Engineer: A tryptophan sits amid the helices of our target site, on a bacterial group II intron maturase-specific domain-containing protein.

The target reads: MSTIPHEKFRNFKASLVQELSGNYSANKIDFVESLNRKLAGWSNFYQFTDYTAMIYWKLDHIVFWRLGHWLARKYRTSIKVLMREWYRRPTSDQAKTWLLFGRSGRGKLCGVALRRLVSSRKKPFRWRNPAVNSYLNRDDQRSTITSRYRDVAMAMSHS

The starting 87-residue minibinder reads: EEEEEEEDEEVMEEIDDFLEDLFDELNGKSEEEVREIFVREIRRLKSELGSRLSKRNFVNLVEFLFFFAEQNYGKEFLEKIMERLTQ

This is the structural model for those sequences.
Amino acid sequence: MSTIPHEKFRNFKASLVQELSGNYSANKIDFVESLNRKLAGWSNFYQFTDYTAMIYWKLDHIVFWRLGHWLARKYRTSIKVLMREWYRRPTSDQAKTWLLFGRSGRGKLCGVALRRLVSSRKKPFRWRNPAVNSYLNRDDQRSTITSRYRDVAMAMSHS
Amino acid sequence: EEEEEEEDEEVMEEIDDFLEDLFDELNGKSEEEVREIFVREIRRLKSELGSRLSKRNFVNLVEFLFFFAEQNYGKEFLEKIMERLTQ
Repeated sequence: MSTIPHEKFRNFKASLVQELSGNYSANKIDFVESLNRKLAGWSNFYQFTDYTAMIYWKLDHIVFWRLGHWLARKYRTSIKVLMREWYRRPTSDQAKTWLLFGRSGRGKLCGVALRRLVSSRKKPFRWRNPAVNSYLNRDDQRSTITSRYRDVAMAMSHS
Repeated sequence: EEEEEEEDEEVMEEIDDFLEDLFDELNGKSEEEVREIFVREIRRLKSELGSRLSKRNFVNLVEFLFFFAEQNYGKEFLEKIMERLTQ
């Protein structure tokens, strides 16, 4: 029985955070694919390690926040606006994540979902033709409470 | 034109630590305990980091925390947190 060493966790977290701390001109599809390769490699290396759930859960949320911040700065908008467009289920049986659509650096129209370590799936979601993706035929599940979130956050920023 | 100042990477690292500590503390707690932790930690975030974050990034971070709370604990839970924070 084995656990992930704290040093390995800290080093991996630092590597992800460093990548997410700049390079805002990078193509968003390529950027998330690069993150996914790191996440997949790390989860695959530790796939037989015990007691990984809490570490994976923490990393997933830190990466989720940092990618949201990266996107918000890149597009000069709020995370709320971006989540309305890109916080979606990749498939009906998967949890919501950043699901981005656009052209890759090679010009190919595709979609990419930010990988979650806790899911243990070996093949990341990839989309080649967004016209057939149900994401484009959206059932709007946005809550009116989301606008209230911003109002409360704005009020807190002023006091 | 860009008048928004970028946060120091040190401040961003403090946010990462804040989130990690928050998520650690939430583990194994009852819904009532989680509510108290969220209210306390969001107030602490304002007091400790609020002046060191741009307004945009502070709002983004709090919106993220509200979204996280709704996704993991539901709409009624979040409404109670927001009610507490506006008093």

Analyst: That is target Trp65, flanked by binder helices 1 and 3. All structures and binding changes here are computed, not measured.

Engineer: Does p.Glu6Asp with p.Asp16Tyr raise, lower or preserve binding?

Analyst: It lowers predicted binding. These helix 1 acids originally pair with target Arg73 and Arg66, respectively. Shortening one and neutralizing the other may disrupt that, but the mutant has no reliable pose.

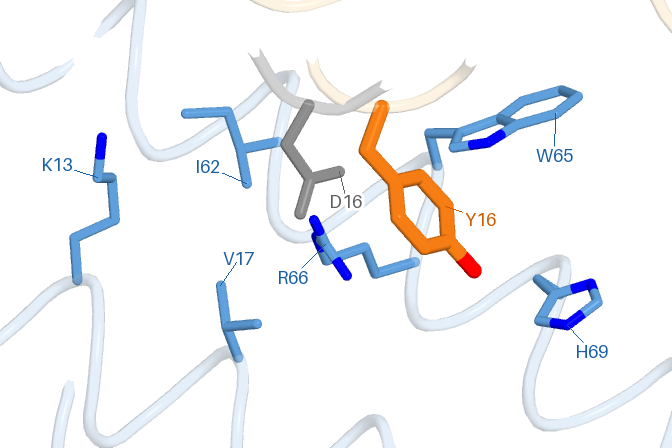
Position 16 with p.Asp16Tyr near target Trp65 and Arg66, with the old side chain gray, the new orange and the target blue. Each close-up shows one of several predicted models, with close polar atoms joined by dashes; a bond that most other predictions lack is treated as absent in the text.

Engineer: Is binding lost with p.Phe64Asp and p.Glu79Lys?

Analyst: Yes, predicted binding declines. Binder Phe64, on helix 3, rests against target Phe64 and Trp65, while helix 4's Glu79 has no stable partner. Burying charge among rings could be costly, though the mutant's placement is uncertain.

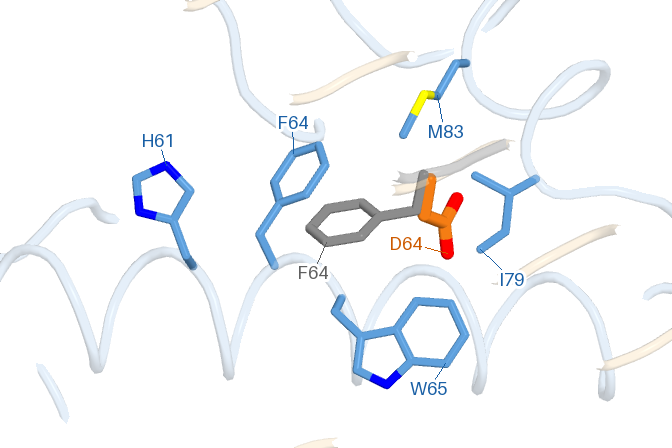
The p.Phe64Asp substitution, overlaid on the earlier pose, near target Phe64 and Trp65.

Engineer: Judge p.Asp17Pro with p.Phe64Tyr: does binding drop?

Analyst: Yes, it is predicted to drop, with no dependable pose. Proline removes the acid pairing with target Lys13 and may distort helix 1; tyrosine brings a hydroxyl into the aromatic patch. Either could matter.

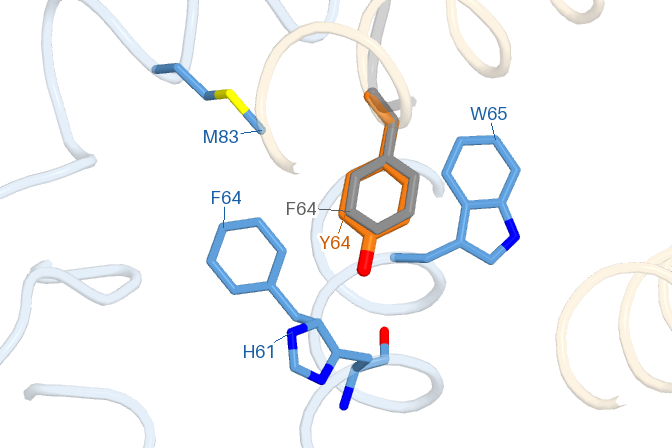
The p.Phe64Tyr substitution, overlaid on the earlier pose, near target His61 and Trp65.

Engineer: Rate p.Glu5Tyr, p.Asn27Tyr and p.Lys75Glu together.

Analyst: Beneficial, the model suggests, making this the incumbent. Positions 5 and 75, on helices 1 and 4, previously lack steady contacts. Now Tyr5 lies against target Arg73 and Arg76, and Glu75 against target Ile145. Loop residue 27 keeps target Met54 and adds Trp57. Broader packing plausibly helps.

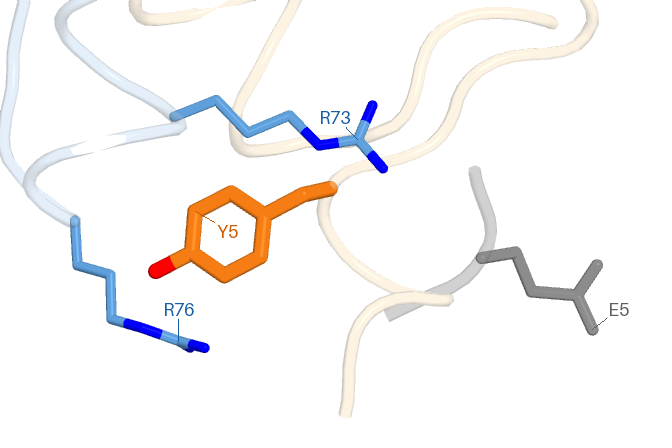
The p.Glu5Tyr substitution by target Arg73 and Arg76, with the old binder overlaid on the new pose.

Engineer: Is the mutant with p.Phe23Tyr and p.Phe64Glu a poorer binder than the incumbent?

Analyst: Yes, far poorer in prediction, and it cannot be placed confidently. Helix 1's Phe23 normally meets target Trp57 and His61; binder Phe64 meets target Phe64, Trp65 and Met83. Both patches probably resist added polarity.

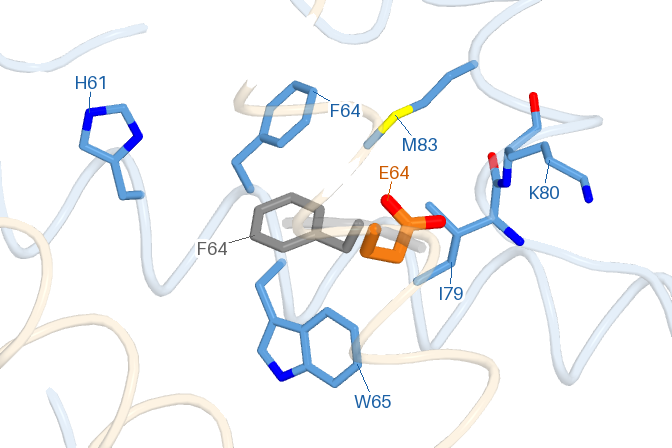
The p.Phe64Glu substitution, overlaid on the earlier pose, near target Trp65 and Met83.

Engineer: Would p.Glu7Gln with p.Asn57Thr make a stronger or weaker candidate?

Analyst: Much stronger, as modelled, so both carry forward. Position 7, on helix 1, has no steady contact either way. On helix 3, Asn57 grazes target His69, and Thr57 also brushes target Trp65. Elsewhere, binder Met12 gains target Trp65, and binder Glu9 trades target Ser21 and Arg66 for Tyr24. These shifts hardly explain so large a gain.

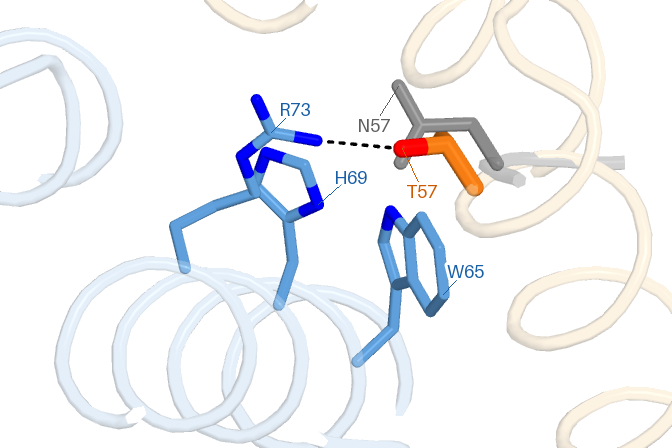
The p.Asn57Thr substitution near target Trp65 and His69.

Engineer: Indicate what p.Val62Ser, p.Phe64Leu and p.Phe66Trp do to binding.

Analyst: They sharply lower predicted binding. Along helix 3, serine loosens valine's contact with target Ala153, leucine gives up target His61, and tryptophan keeps target Tyr149 but loses Val152. The hydrophobic fit apparently suffers throughout.

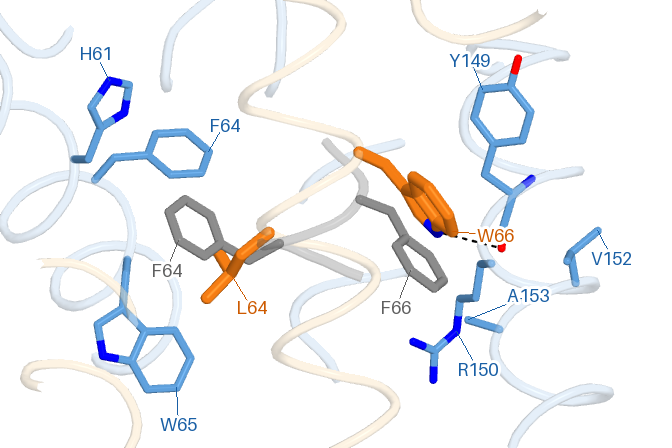
The p.Phe64Leu and p.Phe66Trp substitutions near target Trp65 and Tyr149.

Engineer: Is binding lost with p.Glu9Gln, p.Glu70Leu and p.Tyr73Glu?

Analyst: Yes, predicted binding declines steeply. Helix 1's Gln9 retains the hydrogen bond to target Tyr24. On helix 3, Leu70 trades a hydrogen bond with target Tyr149 for packing against Ile145, and position 73 moves from grazing target Trp57 to pairing with Arg128. The new contacts seem not to offset the losses.

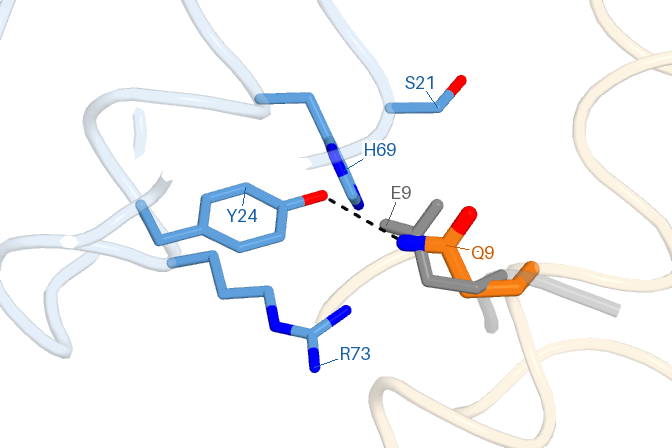
The p.Glu9Gln substitution near target Tyr24 and Arg73.

Engineer: Judge p.Asp8Arg, p.Phe23Lys and p.Glu79Asp: does binding drop?

Analyst: Yes, heavily in the prediction, leaving no trustworthy pose. In the incumbent, helix 1's Asp8 lacks a steady partner, Glu79 pairs with target Arg148, and Phe23 nestles among target Trp57, Lys58, His61 and Ile62. Lysine there could sacrifice packing and repel target Lys58.

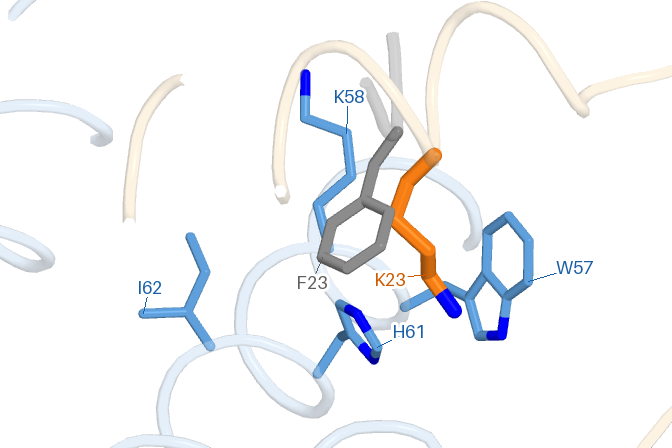
The p.Phe23Lys substitution near target Trp57 and Lys58.

Engineer: Rate p.Asn60Asp with p.Gln71Asn.

Analyst: Likely beneficial for predicted binding, and both helix 3 changes join the incumbent. Asp60 keeps contact with target Trp65 and Ile79, including the latter's backbone hydrogen bond, and adds Ser78. Asn71 loses glutamine's hydrogen bond to target Tyr87. An acid may suit this basic neighborhood, but neither substitution is isolated.

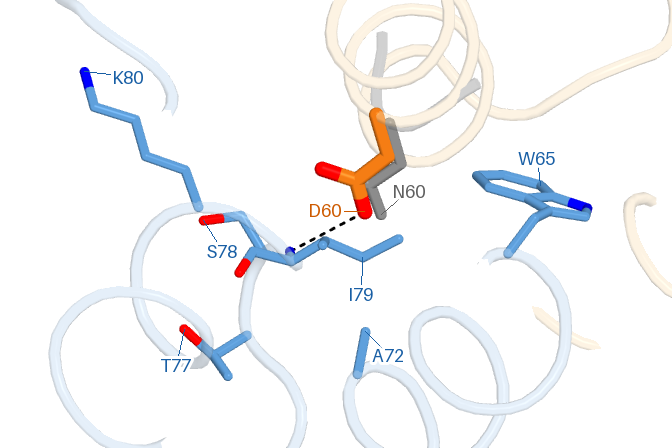
The p.Asn60Asp substitution near target Ser78 and Ile79.

Engineer: Do p.Glu13Asp, p.Leu19Trp and p.Thr57Met make a poorer binder?

Analyst: Yes, a far poorer one is predicted. On helix 1, Asp13 turns a glancing contact with target Arg66 into a salt bridge, and Trp19 adds target His61 to leucine's Trp65 contact. Met57 presses on target Trp65 where threonine only brushes it. Crowding is possible, since binder Glu20 loses its bridge to target Lys58.

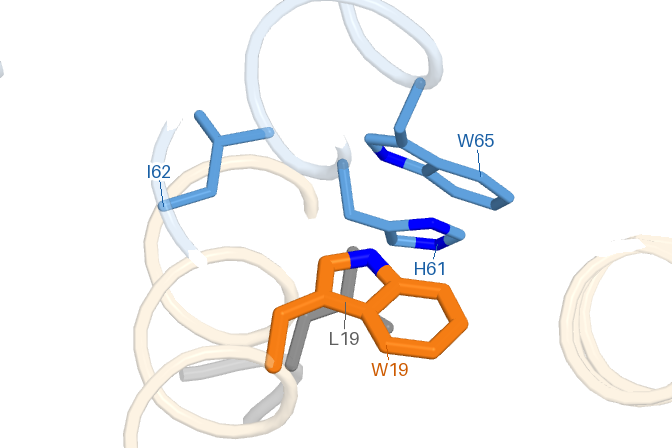
The p.Leu19Trp substitution near target His61 and Trp65.

Engineer: Stronger or weaker with p.Lys46Gln and p.Phe67Tyr?

Analyst: Much weaker, the model indicates. Helix 2's Gln46 stays against target Met156 and adds a hydrogen bond to its backbone. Helix 3's Tyr67 retains target Met83 and Tyr87 but loses target Phe64 and Ser143, so the hydroxyl may fit badly.

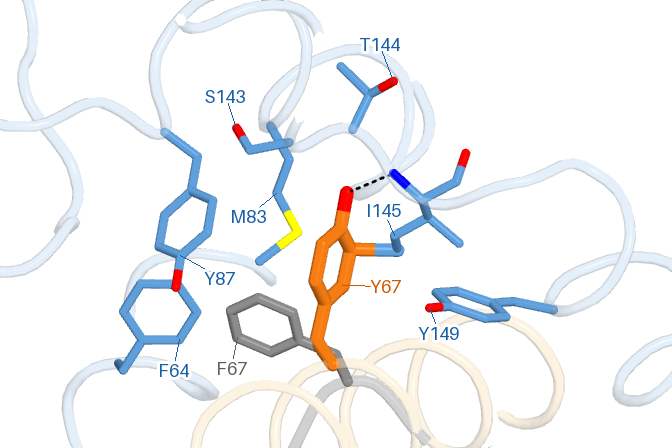
The p.Phe67Tyr substitution near target Met83 and Tyr87.

Engineer: Do p.Tyr5Glu, p.Asp24Ser and p.Met82Ile raise, lower or preserve binding?

Analyst: They greatly lower predicted binding, although Glu5 adds a salt bridge to the existing contact with target Arg73. Helix 1's Ser24 loses target Met54 and reduces the Lys58 salt bridge to a hydrogen bond. Helix 4's Ile82 keeps target Val152 but loses Tyr149, perhaps lacking methionine's reach.

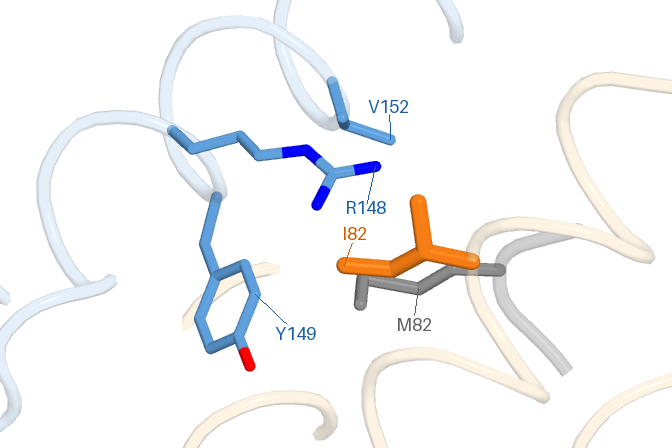
The p.Met82Ile substitution near target Tyr149 and Val152.

Engineer: Is binding lost with p.Leu61Thr and p.Phe64Ile?

Analyst: Yes, predicted binding falls markedly. On helix 3, Thr61 still touches target Trp65, but offers less hydrophobic surface than leucine. Ile64 exchanges target His61 for Ile79, and may substitute poorly for a flat ring.

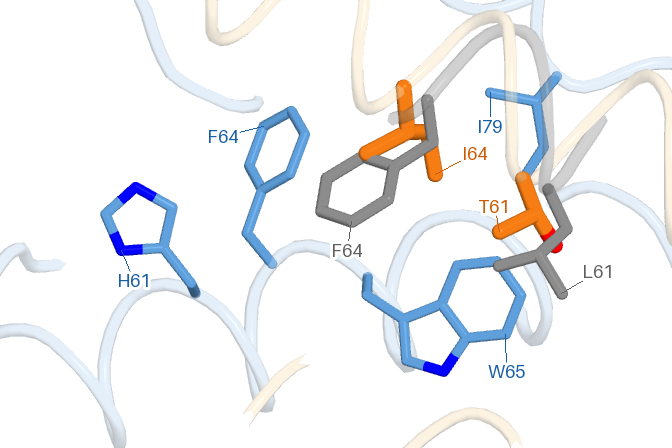
The p.Phe64Ile and p.Leu61Thr substitutions near target His61 and Trp65.

Engineer: Judge p.Glu63Ile, p.Leu78Ala and p.Glu83Asp: does binding drop?

Analyst: No, predicted binding climbs, and all three are kept. Helix 3's Ile63 stays against target Arg150, trading a backbone hydrogen bond there and contacts with Ile145 and Tyr149 for Ile79. On helix 4, Ala78 retains target Tyr149, and previously unpaired position 83 bridges to target Arg148. Binder Phe67 and Glu70 now lean on target Tyr149, suggesting useful repacking.

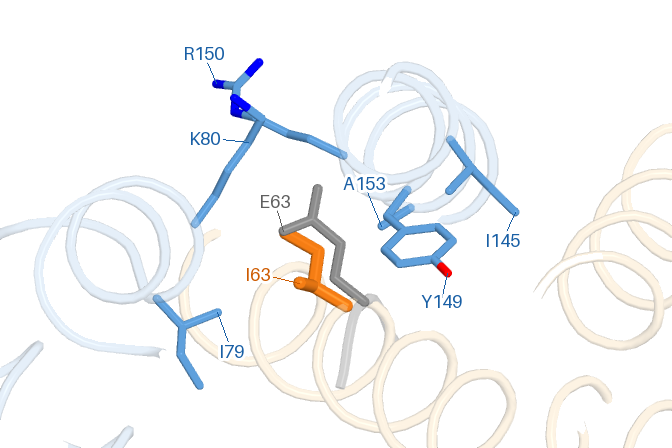
The p.Glu63Ile substitution near target Ile79 and Arg150.

Engineer: Rate p.Asp24Phe, p.Phe67Trp and p.Asn72Asp.

Analyst: Very harmful, by the prediction. Phe24 keeps target Met54 but forfeits the Lys58 salt bridge. Trp67 gains target Phe64 and a hydrogen bond to Tyr87, yet loses Thr146 and Tyr149. Asp72 preserves the hydrogen bonds to target Trp57 and His61, so the other two changes look more suspect.

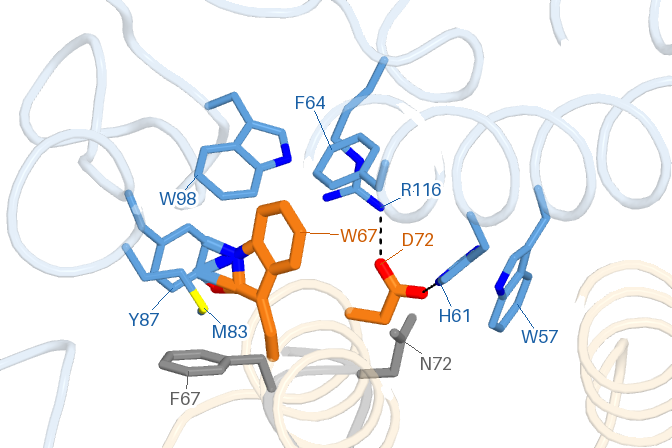
The p.Phe67Trp and p.Asn72Asp substitutions near target Trp57 and Tyr87.

Engineer: Which design comes out best?

Analyst: The incumbent that last gains p.Glu63Ile, p.Leu78Ala and p.Glu83Asp. Its modelled interface is confident, and its predicted binding far exceeds the start's.

It reads: EEEEYEQDEEVMEEIDDFLEDLFDELYGKSEEEVREIFVREIRRLKSELGSRLSKRTFVDLVIFLFFFAENNYGEEFAEKIMDRLTQ

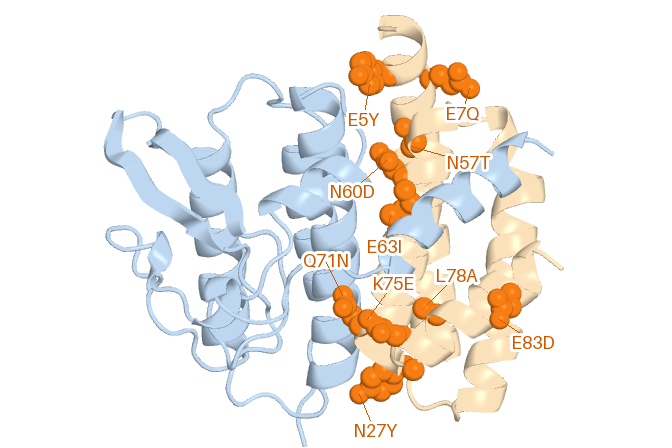
The final complex, with the target pale blue, the binder pale orange and changed side chains as orange spheres.

Engineer: What does this target want from a binder?

Analyst: The predictions favor a closely fitted hydrophobic center. Binder Phe23, Phe64 and Phe68 cover the target's Trp57, His61 and Trp65 face, supported by Leu19, Leu61 and Tyr27. Binder Val62, Phe66, Phe67 and Met82 cover the target surface around Tyr149, Val152 and Ala153, with Ile63 against target Ile79.

Around that center, they favor acids facing basic residues: binder Asp16 at target Arg66, Glu20 and Asp24 at target Lys58, and Asp83 at target Arg148. Binder Tyr5, Thr57 and Asp60 also arrive in improved mutants.

They disfavor charge, extra bulk or hydroxyls in the center, and removing the acid at binder position 24. Every mutant replacing binder Phe64 fares worse, though substitutions always come in groups, so each position's role remains an inference.